User: How can a nanobody cover the exposed hydrophobic side chains of a strand and nearby helices while accommodating the charges around them? The target is the nucleoid-associated protein YbaB from Nocardia.

Target sequence: MVTDFAALEADATAQIHRMRRLAEDIAAIKVDHTSDDATVTAVVDGAGRLLDLRLTEGISRLSPTEFDSAVVTAASVAAQRALAVRGGLVEDFNSKVNKQQQGEQ

Starting nanobody: QVQLQESGGGLVQAGGSLRLSCAGSGRFNINNLIAWFRQAPGKEREFVSSIFLLNNHQVYRDSVKGRFTIARDNAANAVYLQMNSLKPEDTAVYYCAAIDLVTLETYWGQGTQVTVSS

Backbone model:
């Protein structure tokens, strides 16, 4: 039990700092994925939102079905990878918070 | 459901111009990649041009670079393909496709005929 007001205030300030760092790390996530034939690259942020889609001239050799598949796969794989990176950051943060709450015991 | 409608096709003399338009039943959004394909008789459908609406990044097939321009028409809520210096080789049915990169769904139009006479 903490009865020292200054210690409670310092703990709250430290937690705000950790939350801000997590938010900054998530905001800095950028992940790309390039299709197997190197014709499409998708770039996504930490929320999996598309930031950029780059097509090379090689796209002109694709059938309509191959074009659709290359674009959709590049976007979906990039998003999956970005969300995995974010998940790791959140898990690391939660591990530190849980350790703090348990014990500093 | 998004439905696409192409318009602007027709018959034109070689060296002439046409402007094709692609409009959706709803408004296009920044997450859409809009592409034009074409299919000549006896051939497979081939890529012509695309525009990614988030950043207006355009791609062109080599054989149409400098002659065709793809752009968004904000006033009409459409994407157009301006085709200049047309050649008989450009004769085809032109199809519009839209890929929504949030839903990952693709929609096709019915096509519009472009015929370039010598």

Expert: The starting design spreads CDR and framework side chains over target L50, L53, P64, F67 and V71, with polar contacts to target D52, E57 and D68. Numbering is sequential along each chain, not by an antibody scheme. All structures and binding effects here are computed, and none is measured.

User: The first candidate is L54Y/L104I. In the binder, CDR2's L54 rests against target L51, and CDR3's L104 against target V72. What happens?

Expert: Predicted binding is far weaker. No reliable pose emerges, and either replacement could be responsible.

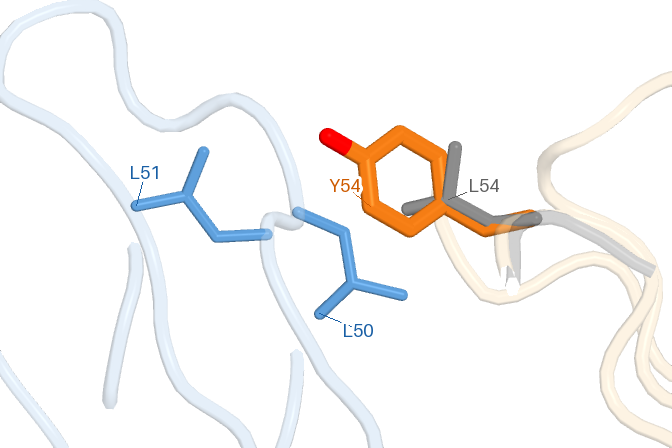
L54Y is overlaid on the earlier pose near target L50 and L51, with the old side chain gray, the new orange and target residues blue. Each close-up shows one of several predicted models, with close polar atoms joined by dashes; only those that persist from model to model count as bonds in the text.

User: What about A35P/F52N? Binder A35 touches target F67, while F52 covers target L50, D52 and L53.

Expert: The predicted loss is large, with no dependable placement. Proline may distort the backbone, or asparagine may leave the leucines uncovered.

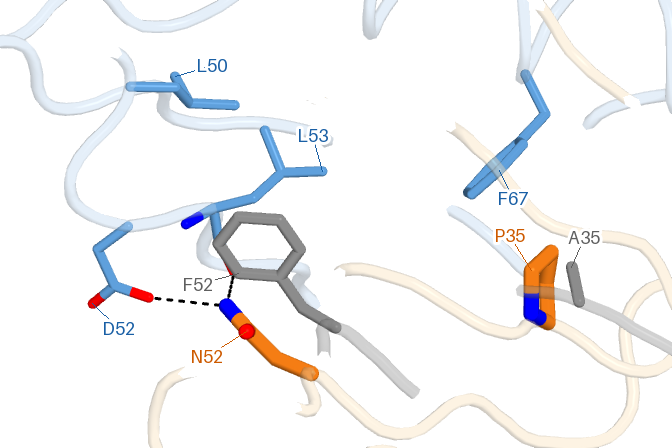
F52N and A35P are shown with target L50, D52, L53 and F67.

User: And L104I alone, at the contact with target V72?

Expert: It is expected to reduce affinity sharply, and the pose becomes uncertain. Branching nearer the backbone may fit this loop poorly. The earlier pair therefore says little about L54Y.

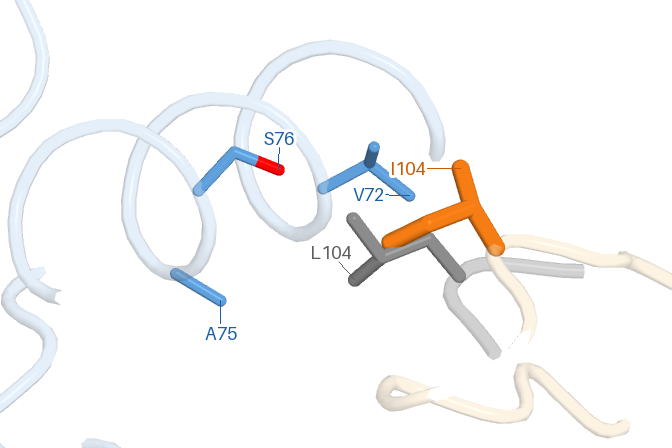
L104I is shown beside target V72, A75 and S76.

User: How does N55S/L101F fare? Binder N55 hydrogen-bonds to target D52, and L101 in CDR3 meets target L50 and L53.

Expert: Predicted binding is much stronger, making this the incumbent. S55 keeps the hydrogen bond and nestles against D52. F101 retains both leucine contacts and reaches target V71, V72 and A75, so its ring plausibly bridges strand and helix. Binder H57 and I99 gain contacts with target R54 and D68 respectively, while I99 leaves target V71 and L104 leaves target V72. This candidate alone cannot divide the credit.

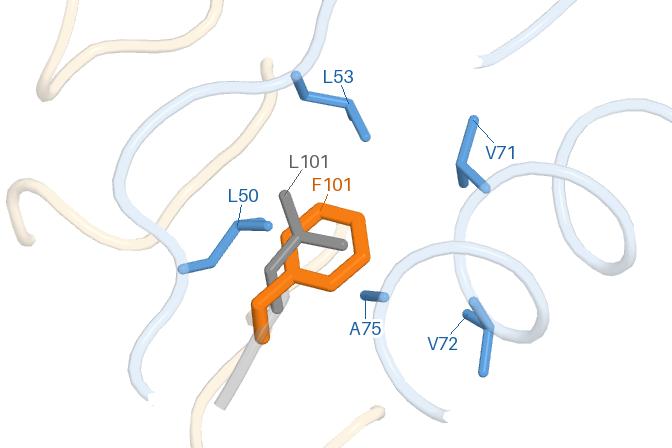
L101F is shown among target L50, L53, V71, V72 and A75.

User: Binder E105 in CDR3 has no persistent target contact. What does E105L do?

Expert: Predicted binding is essentially unchanged, so the incumbent stays. Leucine finds no steady partner either, which probably explains why.

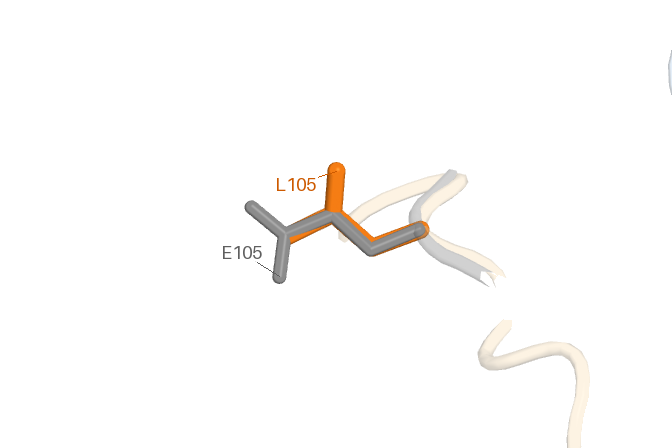
E105L is shown with no target residue close enough to draw.

User: Take L54V/S55V, where binder L54 touches target L51 and S55 hydrogen-bonds to target D52.

Expert: The modelled interface deteriorates severely, leaving no trustworthy pose. Valine lacks serine's hydroxyl, and adjacent beta-branched residues may strain CDR2.

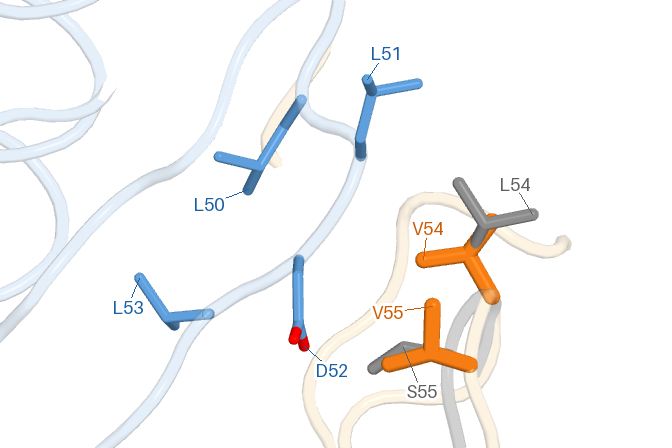
S55V and L54V are overlaid on the earlier pose beside target L50, L51, D52 and L53.

User: What of L54E/F101G? Binder L54 meets target L51, and F101 spans the patch from target L50 to A75.

Expert: Predicted binding is about the same, and the incumbent stays. Both new residues only graze target L50, and the pose shifts. Binder L33 and F47 gain target L55, F37 trades target P64 for I59, and L33 and A35 lose target F67. This rearrangement may offset the missing ring, though the contacts do not clearly explain the tie.

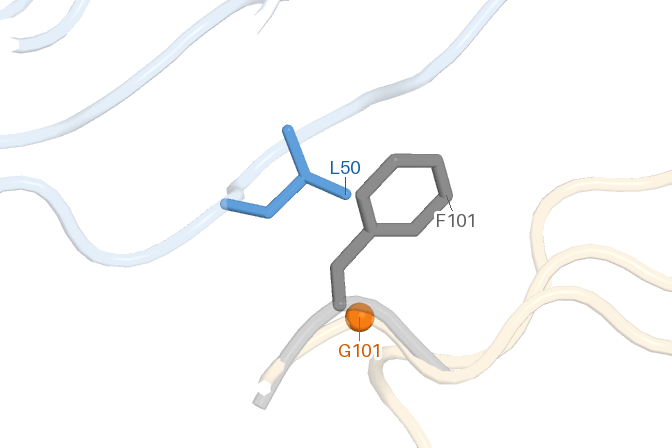
F101G is shown near target L50, with the old binder overlaid on the new pose.

User: And F101L alone, restoring leucine where the ring touches target L50, L53, V71, V72 and A75?

Expert: It is predicted to bind worse. Leucine keeps only L50 and V71 from that patch, although binder L104 regains target V72. Since S55 is retained, the ring itself appears to contribute in this pose.

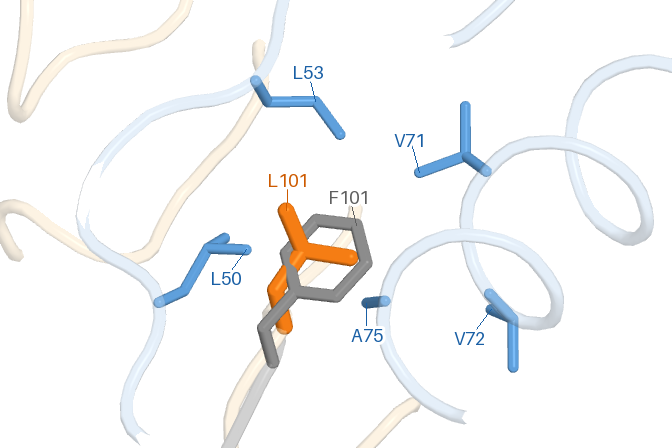
F101L is shown with target L50, L53, V71, V72 and A75.

User: Consider L33V/H57Y. In CDR1, L33 contacts target L53 and F67; in CDR2, H57 lies against target R54.

Expert: A large predicted loss follows, without a reliable pose. Valine might fall short of its partners, or tyrosine might crowd the strand.

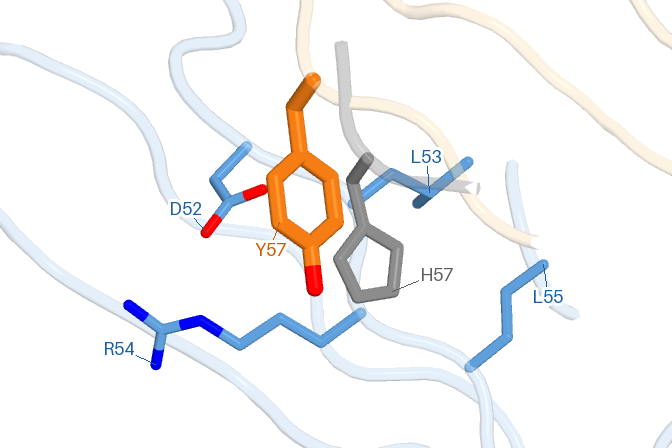
H57Y is shown alongside target D52, L53, R54 and L55.

User: What about I99V, where the CDR3 isoleucine touches target F67 and D68?

Expert: Expected affinity holds roughly level, and the replacement is not kept. Valine contacts target V71 instead, perhaps an even exchange.

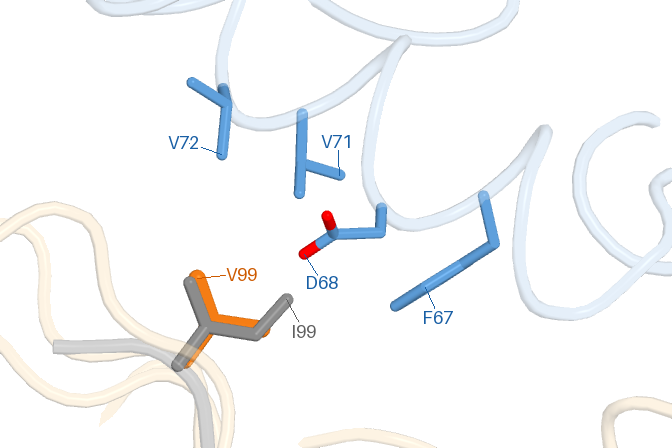
I99V is shown with target F67, D68, V71 and V72.

User: How does L54W do at the binder's contact with target L51?

Expert: Predicted binding is much weaker, with no convincing placement. The broad, rigid indole may be hard to accommodate beside the strand.

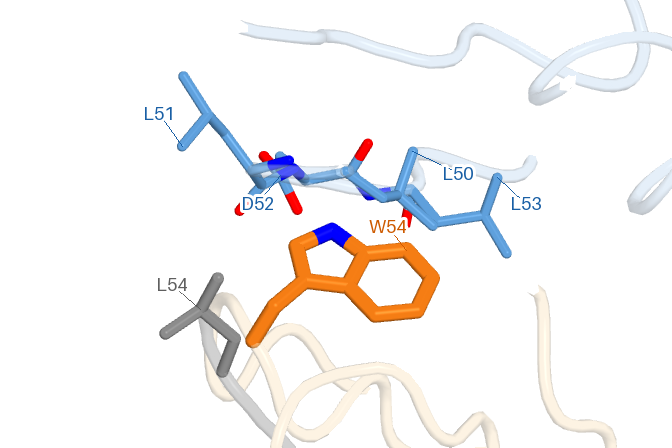
L54W is overlaid on the earlier pose near target L50, L51, D52 and L53.

User: And L54R, replacing that same leucine against target L51?

Expert: It is expected to enhance affinity and joins the incumbent. Binder R54 lies against target L50 and L51 and hydrogen-bonds to the L50 backbone. Binder F52 also gains target L51, while I99 loses target F67. Arginine's flexible stem and polar tip apparently outweigh repulsion from nearby target R49.

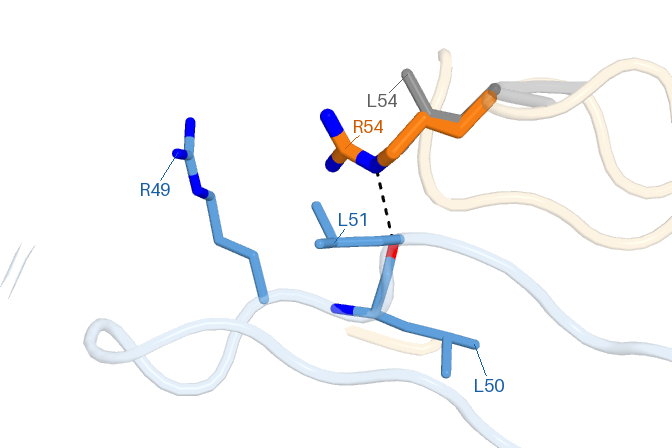
L54R is shown with target R49, L50 and L51.

User: Binder S55 still touches and hydrogen-bonds to target D52. What follows from S55P?

Expert: The modelled interface deteriorates greatly. Proline makes no lasting contact, binder R54 loses target L51 and its bond to the L50 backbone, and binder H57 loses a hydrogen bond to the target L55 backbone. Beyond removing the hydroxyl, proline probably reshapes the loop.

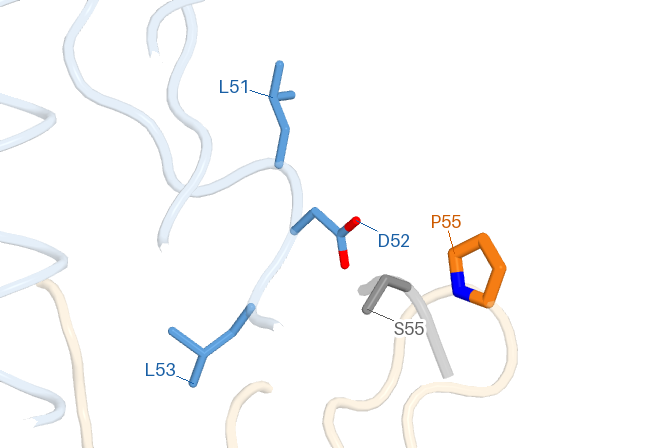
S55P is shown beside target L51, D52 and L53.

User: What about R54L/T106L? Binder R54 engages target L50 and L51, and CDR3's T106 hydrogen-bonds to target D68.

Expert: This candidate is predicted to bind worse. The leucines touch target L51 and D68 respectively, but both hydrogen bonds disappear. Undoing L54R likely explains at least part of the loss, leaving T106L's share unknown.

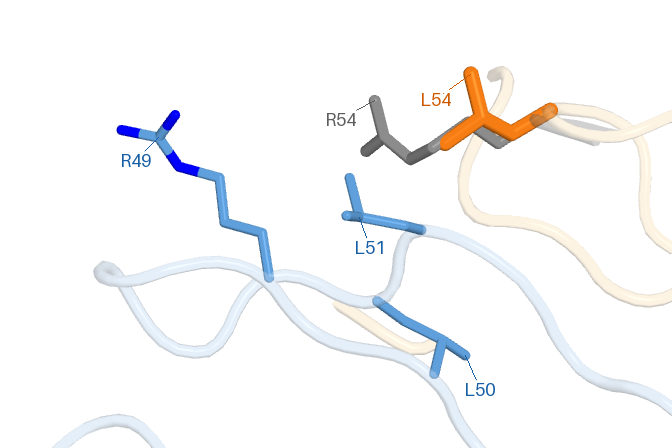
R54L is shown with target R49, L50 and L51.

User: Binder F52 now covers target L50 through L53. How does F52I fare?

Expert: Predicted binding is far weaker, and the pose is unresolved. A branched side chain probably cannot reproduce the ring's flat coverage of the strand.

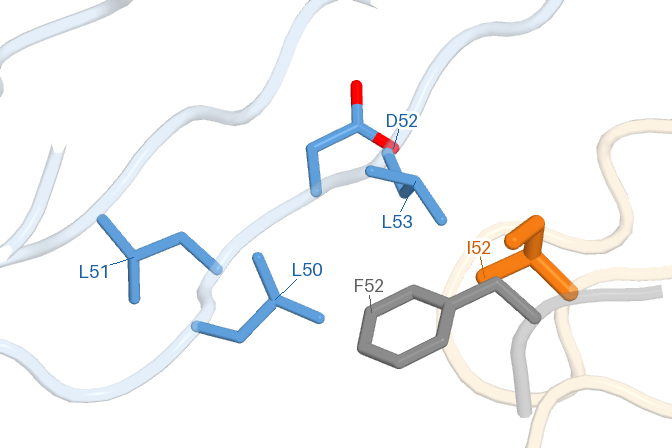
F52I is shown against target L50, L51, D52 and L53.

User: And R54Y, replacing the binder arginine that touches target L51 and bonds to the L50 backbone?

Expert: That brings a predicted loss. Tyrosine keeps L51 but loses the L50 contacts, and binder D62 loses a backbone hydrogen bond with target E57. Removing the repulsion from target R49 apparently does not compensate.

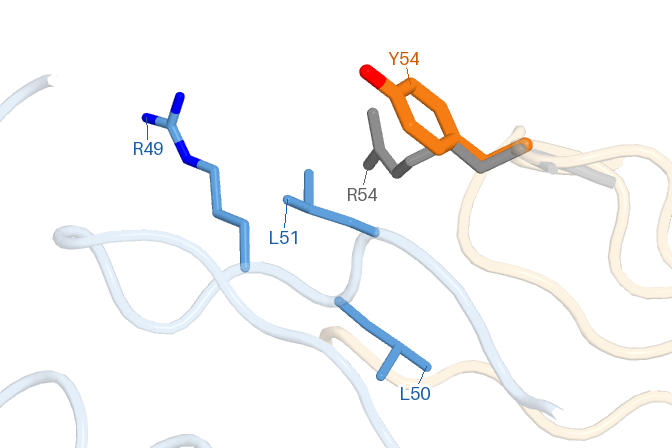
R54Y is shown near target R49, L50 and L51.

User: What does F52M/H57Q do? Binder F52 covers target L50 through L53, while H57 touches target R54 and bonds to the target L55 backbone.

Expert: It is expected to reduce affinity greatly, and no credible pose remains. Losing either ring could loosen CDR2's fit along the strand; their effects cannot be separated here.

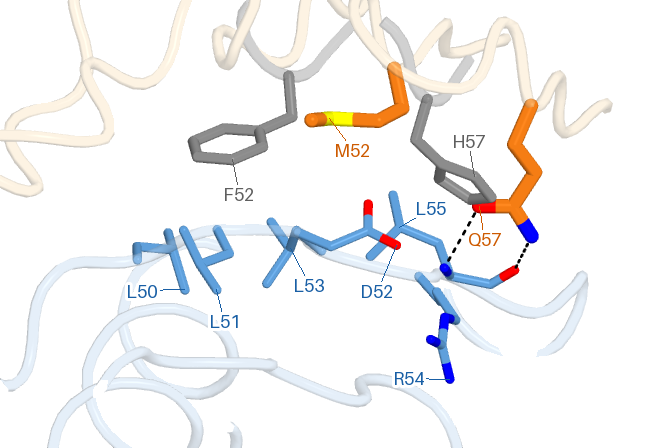
F52M and H57Q are shown with target L50 through L55.

User: Which design comes out best overall?

Expert: The incumbent carrying L54R/N55S/L101F is predicted to bind far better than the start, with moderate confidence in its modelled interface.

Final sequence: QVQLQESGGGLVQAGGSLRLSCAGSGRFNINNLIAWFRQAPGKEREFVSSIFLRSNHQVYRDSVKGRFTIARDNAANAVYLQMNSLKPEDTAVYYCAAIDFVTLETYWGQGTQVTVSS

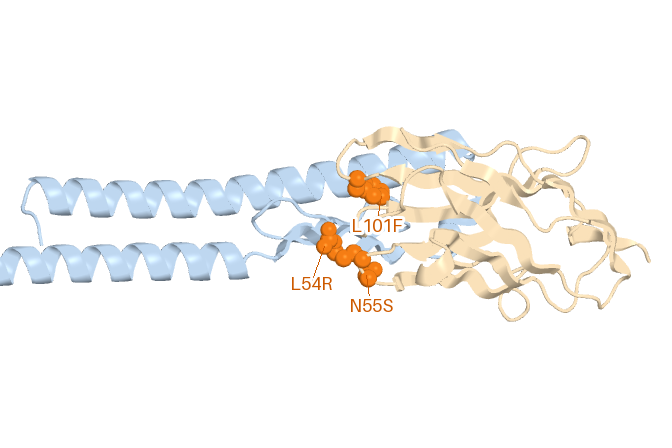
The whole final complex shows the target in pale blue and the binder in pale orange, with the side chains changed by L54R/N55S/L101F as orange spheres.

User: What does this target want from a binder?

Expert: The predictions favor aromatic coverage bordered by hydrogen bonds. Binder F52 lies along target L50 through L53, and F101 links that stretch to the helix, although a shifted pose does comparably without the latter ring. In CDR2, they favor arginine at 54 to reach the target backbone and a small hydrogen-bond donor at 55 for target D52.

Binder L33, H57 and T106 also contact the target but are replaced only in pairs, so their requirements are less certain. Framework F37, F47 and W108 provide aromatic cover around target P64 and F67 and remain untested.

The predictions argue against isoleucine at binder 52 or 104, tryptophan or tyrosine in place of binder R54, and proline at 55. Extra hydrophobicity without a partner, as at binder 105, brings no predicted gain.